Q: A leucine sits on one of the target's helices, ringed by nanobody side chains. That target is a RelE/ParE family toxin of a type II toxin-antitoxin system, from a Deltaproteobacteria bacterium.

The target sequence: MSYCIQVHPEAGILLRTLAPYAVLRLGRALADLADTIGTASEGGVHDLRIDDCVVRFVVDHARRMLEVIHVEQREPLADPMYGLGSSR

The starting nanobody, our initial reference: QVQLQESGGGLVQAGGSLRLSCAASGRTSSLFIMGWFRQAPGKEREFVTAISLSSGSTNYADSVKGRFTISRDNAKNTAYLQMNSLKPEDTAVYYCAGFSLTRGTYGPLFQYWGQGTQVTVSS

This is the structural model for those sequences.
């Protein structure tokens, strides 16, 4: 049985501001993760990076949920040395 | 919850046009994105185009820019994909996709898929 994806209010507001393709890519990645995560995953906080977006989510095994708590999209920059992977 | 039904697929000669429709039914007010993916035999499903139902903004895969146009009719809860200048490489099953947030701006996120409609472009 796959996990349900639960979006917290702050993350939901941010999702609605993203370009449509970004939402679709994030959504597919989250859905794929929810289908696989119940087999061997640690609980707790995780990050999912897709291109210029980072999604922070909590794995709640007891409730079989992925709780999306934050979404960040940085604007692409022409200089690839600037913002090297948004470390930190 | 939400059901998506594609229509409009078929066989067309290269250079021709088709218009696909994706009708949404059920709890459609929770949808905020609709879009199209496609899958050719032996290939992974790939993004084609999407539209925000709130802002109207759109995105297109590079391979279809200038040839395909996504639009919507909110009164009919339907997204359309106008495909012009079709090429044999466009041959695929086209899937409508939708994303919803059940409580408007938060809550359960659901991804919905249609059953797919075949588009075949002959040379």
């Amino acid at each position: 049985m796959s996990y349900c994806i639960q979006v917290h209010p702050e993350a939901g507001i941010l999702l609605r501001t993203l370009a449509p393709y970004a939402v679709l890519r994030l959504g597919r990645a989250l859905a794929d993760l929810a289908d696989t995560i119940g087999t061997a995953s640690e609980g707790g906080v995780h990050d999912l990076r897709i291109d210029d977006c980072v999604v922070r989510f909590v794995v709640d095994h007891a409730r079989r949920m992925l709780e999306v708590i934050h979404v960040e999209q940085r604007e692409p920059l022409a200089d690839p040395m600037y913002g090297l992977g948004s470390s930190r | 919850q939400v059901q998506l039904q594609e229509s409009g697929g078929g066989l067309v000669q290269a250079g021709g046009s088709l218009r696909l429709s994706c009708a949404a039914s059920g709890r459609t007010s929770s949808l905020f994105i609709m879009g199209w993916f496609r899958q050719a035999p032996g290939k992974e499903r790939e993004f084609v185009t999407a539209i925000s139902l709130s802002s109207g903004s759109t995105n297109y895969a590079d391979s279809v820019k200038g040839r395909f146009t996504i639009s919507r009719d909110n009164a009919k809860n339907t997204a359309y994909l106008q495909m012009n200048s079709l090429k044999p490489e466009d041959t695929a099953v086209y899937y409508c996709a939708g994303f919803s947030l059940t409580r408007g701006t938060y809550g359960p996120l659901f991804q919905y898929w249609g059953q797919g409609t075949q588009v075949t472009v002959s040379s």

How should I picture the site?

A: The leucine is Leu24, on a helical face with Pro20, Tyr21, Val23, Gly27 and Arg28. The binder's CDR3 also runs along a target strand, from Ile5 to Val7. Numbering is sequential along each chain, with no antibody scheme. Every structure and outcome here is computed, not measured.

Q: In which direction does F99R push predicted binding?

A: Downward. In the binder's CDR3, Phe99 rests against the target's Leu24 and Gly27. Arginine leaves the complex without a reliable pose, perhaps because a charge suits that nonpolar surface poorly.

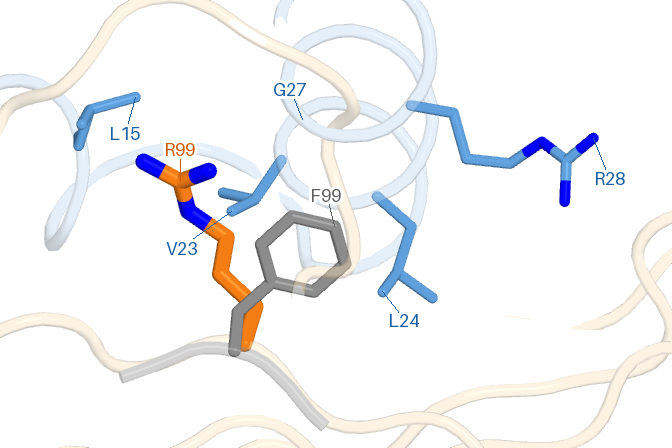
F99R overlaid on the earlier pose near Val23, Leu24 and Gly27, with the old side chain gray, the new one orange and target residues blue. Here and below, any dashes link polar atoms that lie close in one sampled model; the description keeps to bonds found in a majority of the models.

Q: How would N59W change the modelled interaction?

A: It would weaken it. Asn59, in CDR2, touches the target's Pro20 and Tyr21 and hydrogen-bonds to the Tyr21 backbone. Tryptophan yields no trustworthy pose; it may be too bulky to reproduce that fit.

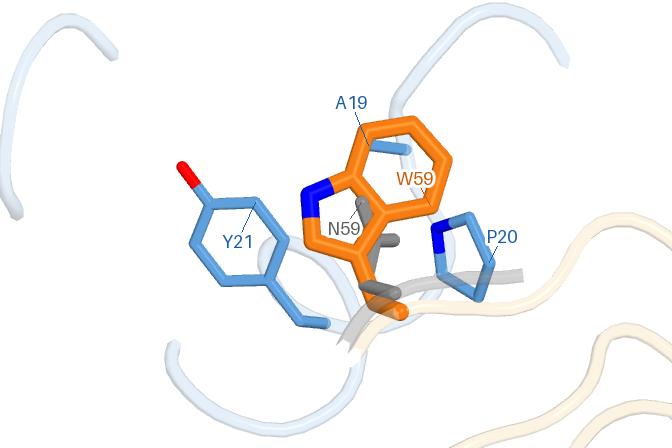
N59W beside the target's Ala19, Pro20 and Tyr21.

Q: So if I introduce N59R, does predicted binding go down?

A: Yes, it drops, again with an uncertain pose. Arginine can donate hydrogen bonds, but it is probably too long to stand in for asparagine at the target's Tyr21.

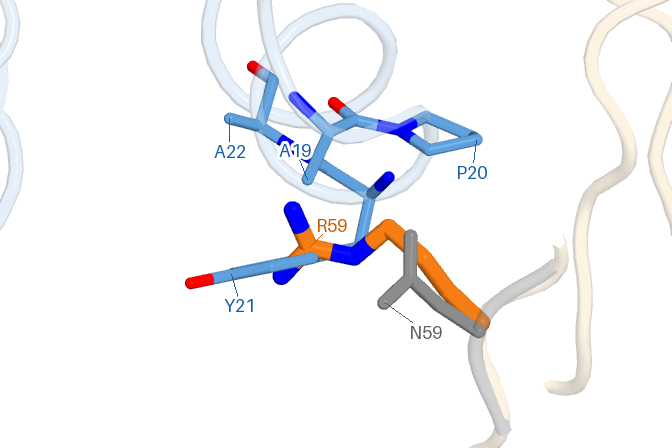
N59R overlaid on the earlier pose near the target's Pro20 and Tyr21.

Q: Which way does Y106V move predicted binding?

A: Downward. Tyr106, in CDR3, lies against the target's Pro9. With valine no dependable pose emerges, so the contacts can't say why.

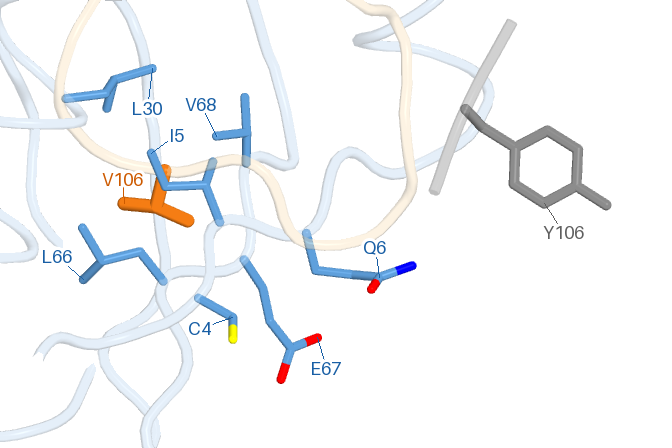
Y106V overlaid on the earlier pose near the target's Ile5, Gln6 and Glu67.

Q: How would Q111F affect the predicted interaction?

A: It would strengthen it greatly. Gln111, in CDR3, only grazes the target's Gly27, Arg28 and Ala31, whereas phenylalanine settles against Leu24, Gly27 and Arg28. Having no side chain, the glycine probably leaves a hollow for the ring.

Elsewhere, the binder's Arg45 gains a backbone hydrogen bond to Arg28, and its Ala97 meets Leu24 while Phe99 loses that contact. This design becomes the reference.

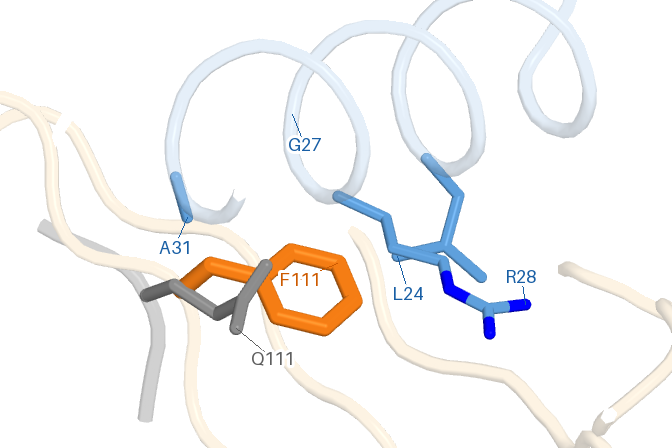
Q111F with the target's Leu24, Gly27, Arg28 and Ala31.

Q: If I now introduce N59F, is binding expected to go down?

A: Yes, it drops. Phenylalanine still touches the target's Tyr21 but loses the hydrogen bond to its backbone. Together with the tryptophan and arginine results, that suggests a need for a short polar side chain.

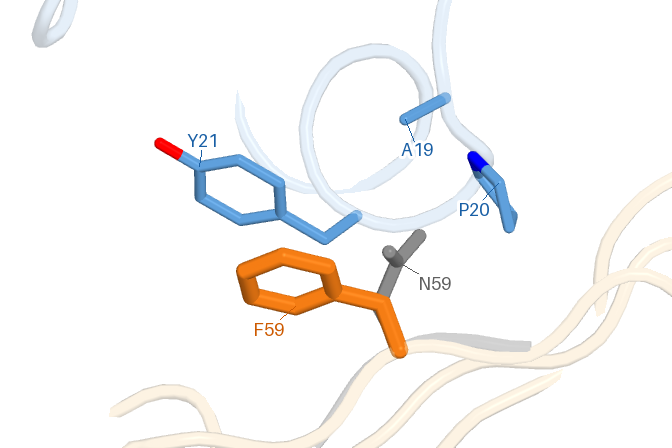
N59F beside the target's Pro20 and Tyr21.

Q: In which direction does G35R push modelled binding?

A: Sharply downward. Gly35, in CDR1, just brushes the target's Leu24, and arginine gives no credible pose. A long, charged side chain probably crowds the space that the leucine occupies.

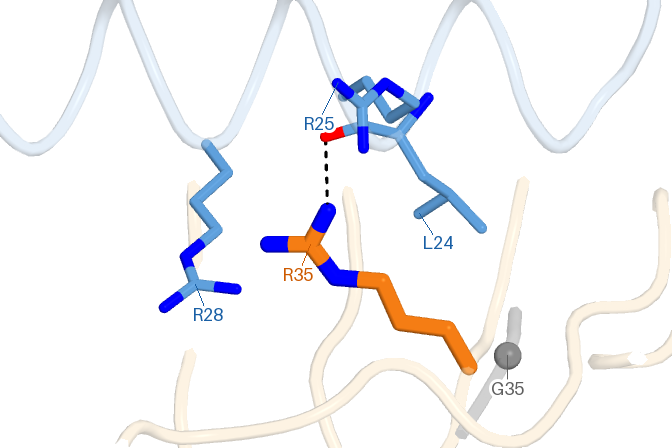
G35R near the target's Leu24, Arg25 and Arg28.

Q: How would L109W change the predicted interaction?

A: It would weaken it. Leu109, in CDR3, forms a backbone-to-backbone hydrogen bond with the target's Ile5 and nestles against Ile5 and Val7. Tryptophan keeps all that and also reaches Gly27 and Leu30. However, the binder's Phe37 loses touch with Arg28, and its Ala97 with Leu24, so the larger ring may disturb packing elsewhere.

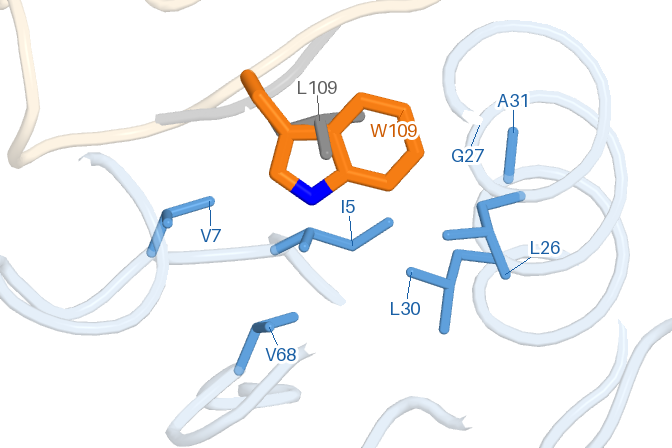
L109W among the target's Ile5, Val7, Gly27 and Leu30.

Q: So if I introduce I33L, does computed binding go down?

A: Yes, steeply. At this CDR1 position, both isomers contact the target's Pro20, Val23 and Leu24. The binder's Leu101 picks up Gly12, while its Ala97 loses Leu24. These changes hardly explain so large a fall, though isoleucine's branching close to the backbone may fit the helix better.

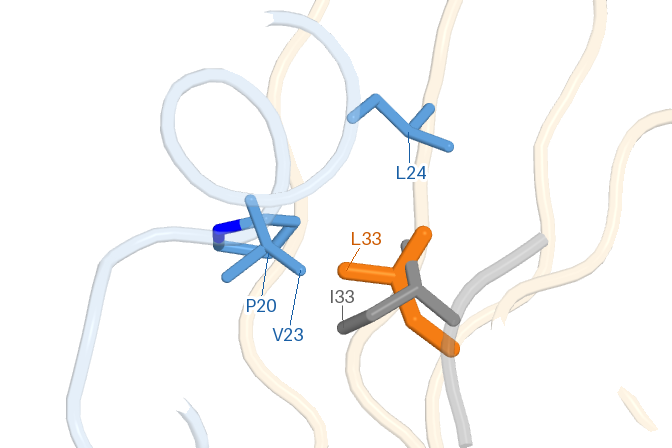
I33L against the target's Pro20, Val23 and Leu24.

Q: Where does Y106P take predicted binding?

A: Upward. Tyrosine lay against the target's Pro9, and proline lies against Gln6 instead. The binder's Pro108 also meets Gln6 and its Leu101 gains Leu15 and Arg16, although Ala97 loses Leu24. Proline restricts the backbone and may favor a loop shape that suits the strand, which valine would not enforce. This is the new reference.

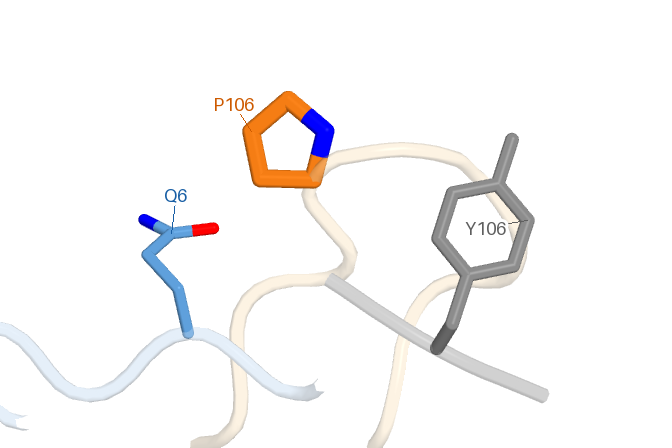
Y106P beside the target's Gln6, with the old binder overlaid on the new pose.

Q: How would L101F alter the modelled interaction?

A: It would weaken it greatly. Leu101, in CDR3, fits against the target's Val7, Leu15 and Arg16, with a backbone hydrogen bond to Arg16. Phenylalanine trades Val7 for Gly12 and loses that bond, while the binder's Pro106 and Pro108 both lose Gln6. The ring seems to unsettle the loop's fit along the strand.

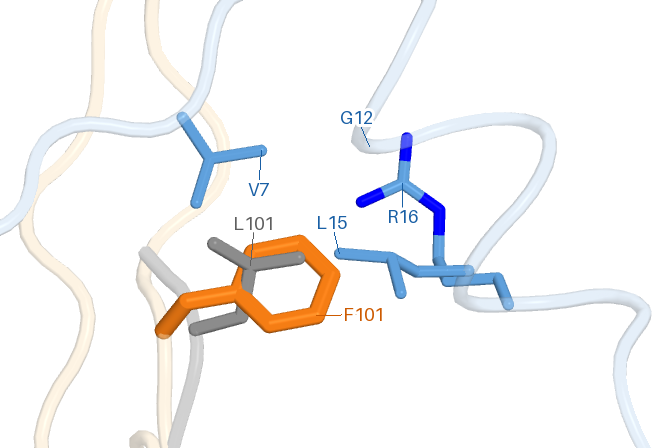
L101F among the target's Val7, Gly12, Leu15 and Arg16.

Q: If I introduce F99V, does predicted binding go down?

A: No, it goes up. In the reference, Phe99 touches the target's Val23 and Gly27, whereas valine touches Val23 and Leu24. The binder's Pro106 gains His8, and its Pro108 loses Gln6. Unlike arginine, valine keeps this spot nonpolar, and it may fit better now that Phe111 also covers Gly27. This design takes over as the reference.

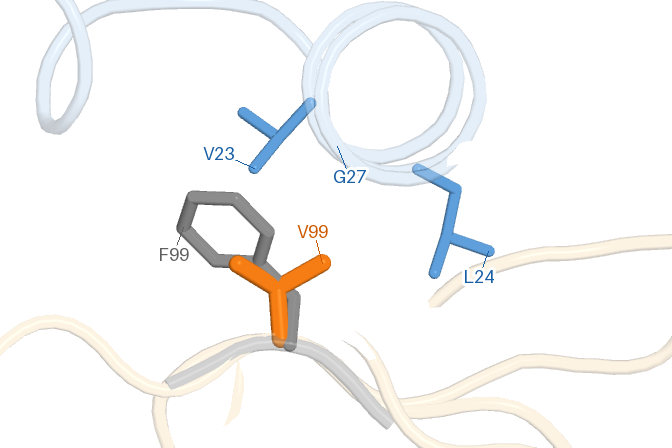
F99V beside the target's Val23, Leu24 and Gly27.

Q: In which direction does F111Q push predicted binding?

A: Far downward. Phe111 covers the target's Leu24, Gly27, Arg28 and Ala31. Glutamine hydrogen-bonds to the backbone of Leu24 and Arg28 and still leans on Arg28, but the pose shifts, and the binder's Arg45 and Trp113 lose their contacts with that arginine. The polar bonds apparently cannot replace the ring's broad packing, so Phe111 stays.

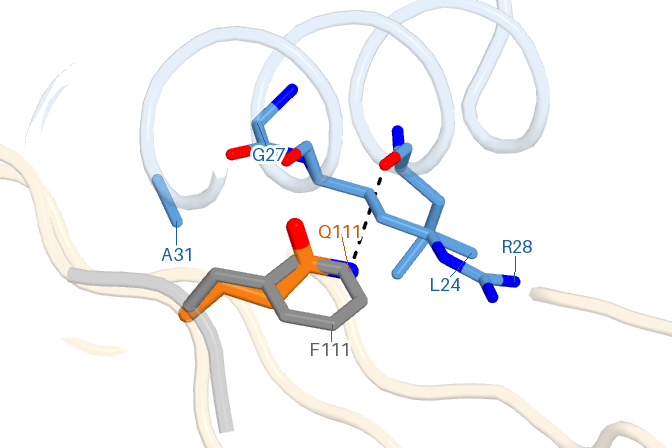
F111Q with the target's Leu24, Gly27, Arg28 and Ala31.

Q: How would P106R change the computed interaction?

A: It likely wouldn't change it. Proline contacts the target's Gln6, Val7 and His8. Arginine contacts Gln6, His8 and Pro9 and forms a salt bridge with Glu67, while the binder's Leu101 stops packing against Arg16. The bridge may offset the lost contacts and rigidity. The reference keeps proline.

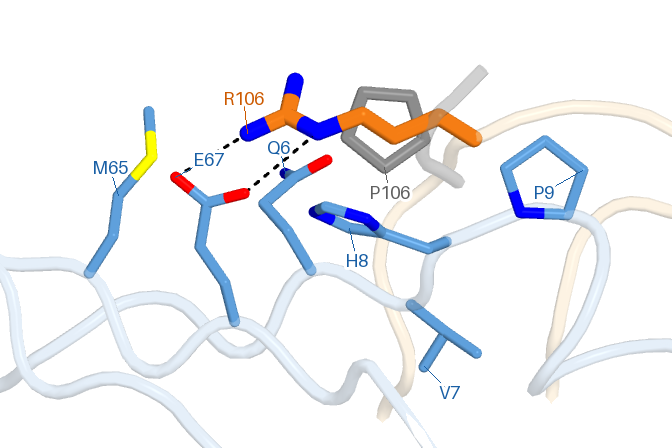
P106R near the target's Gln6, His8, Pro9 and Glu67.

Q: So if I introduce S100Q, is binding predicted to go down?

A: No, it holds about steady. Neither serine nor glutamine makes lasting contact with the target from this CDR3 position, which probably explains the indifference. Ser100 stays.

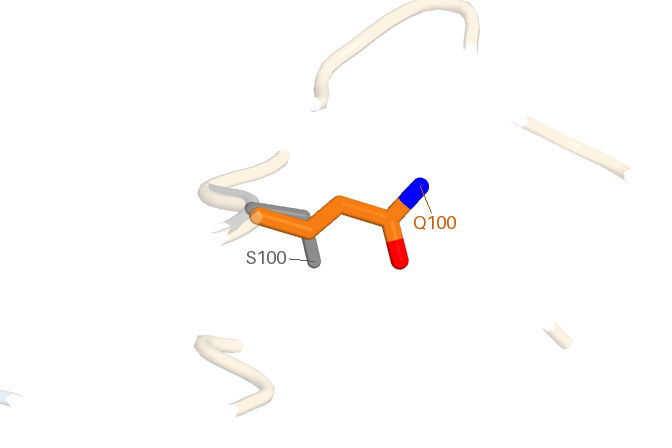
S100Q, with no target residue close enough to be drawn.

Q: Which way does L109Y push modelled binding?

A: Downward. Tyrosine keeps leucine's backbone bond to the target's Ile5 and its packing with Ile5 and Val7. It also reaches Leu15 and Gly27, hydrogen-bonding to the glycine's backbone. The added contacts don't explain the decline, but as with tryptophan, an aromatic ring may be too large here.

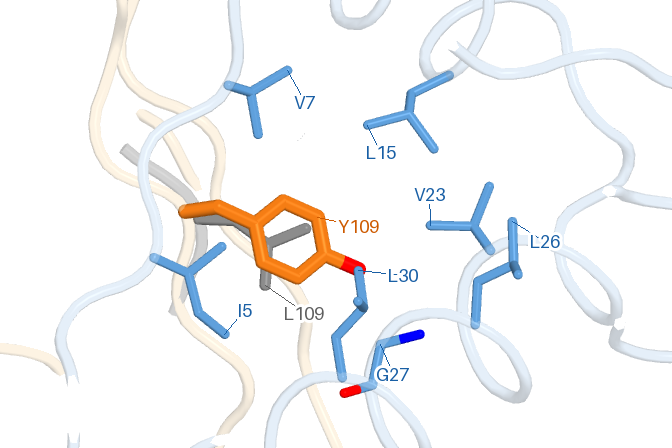
L109Y among the target's Ile5, Val7, Leu15 and Gly27.

Q: Which design is best overall?

A: The one carrying F99V + Y106P + Q111F. It is predicted to bind far better than the start, with a confidently modelled interface.

Its sequence: QVQLQESGGGLVQAGGSLRLSCAASGRTSSLFIMGWFRQAPGKEREFVTAISLSSGSTNYADSVKGRFTISRDNAKNTAYLQMNSLKPEDTAVYYCAGVSLTRGTPGPLFFYWGQGTQVTVSS

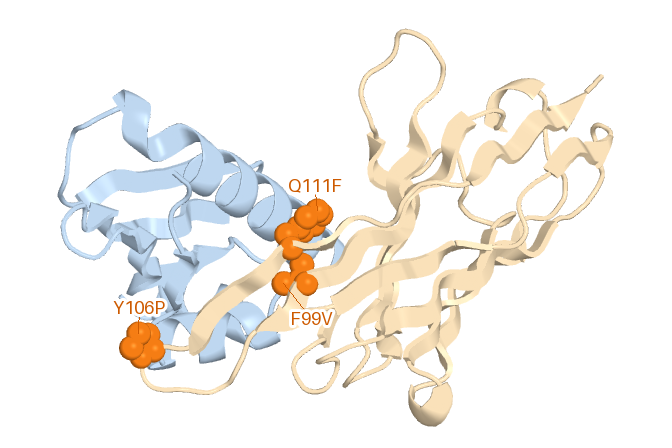
The whole final complex, with the target pale blue, the binder pale orange and the side chains that differ from the start as orange spheres.

Q: What does this target want from a binder?

A: The predictions favor closely fitted nonpolar packing around the target's Leu24. The binder supplies phenylalanine at 111, spanning Leu24 to Ala31, compact valine at 99 and isoleucine at 33, alongside Phe37 and Phe47 from the framework. Glycine at 35 appears to leave needed room, and asparagine at 59 supplies a hydrogen bond to the target's Tyr21 backbone.

Along the strand, the binder's Gly107 and Leu109 pair with the backbone of the target's Val7 and Ile5. Leucine is favored at both 101 and 109. Position 106 does about equally well with proline or arginine, and 100 tolerates glutamine.

The predictions disfavor arginine at 35 or 99, large residues at 59, aromatic rings at 101 or 109, valine at 106, glutamine at 111 and even leucine at 33. On this surface, shape appears to matter more than extra contacts.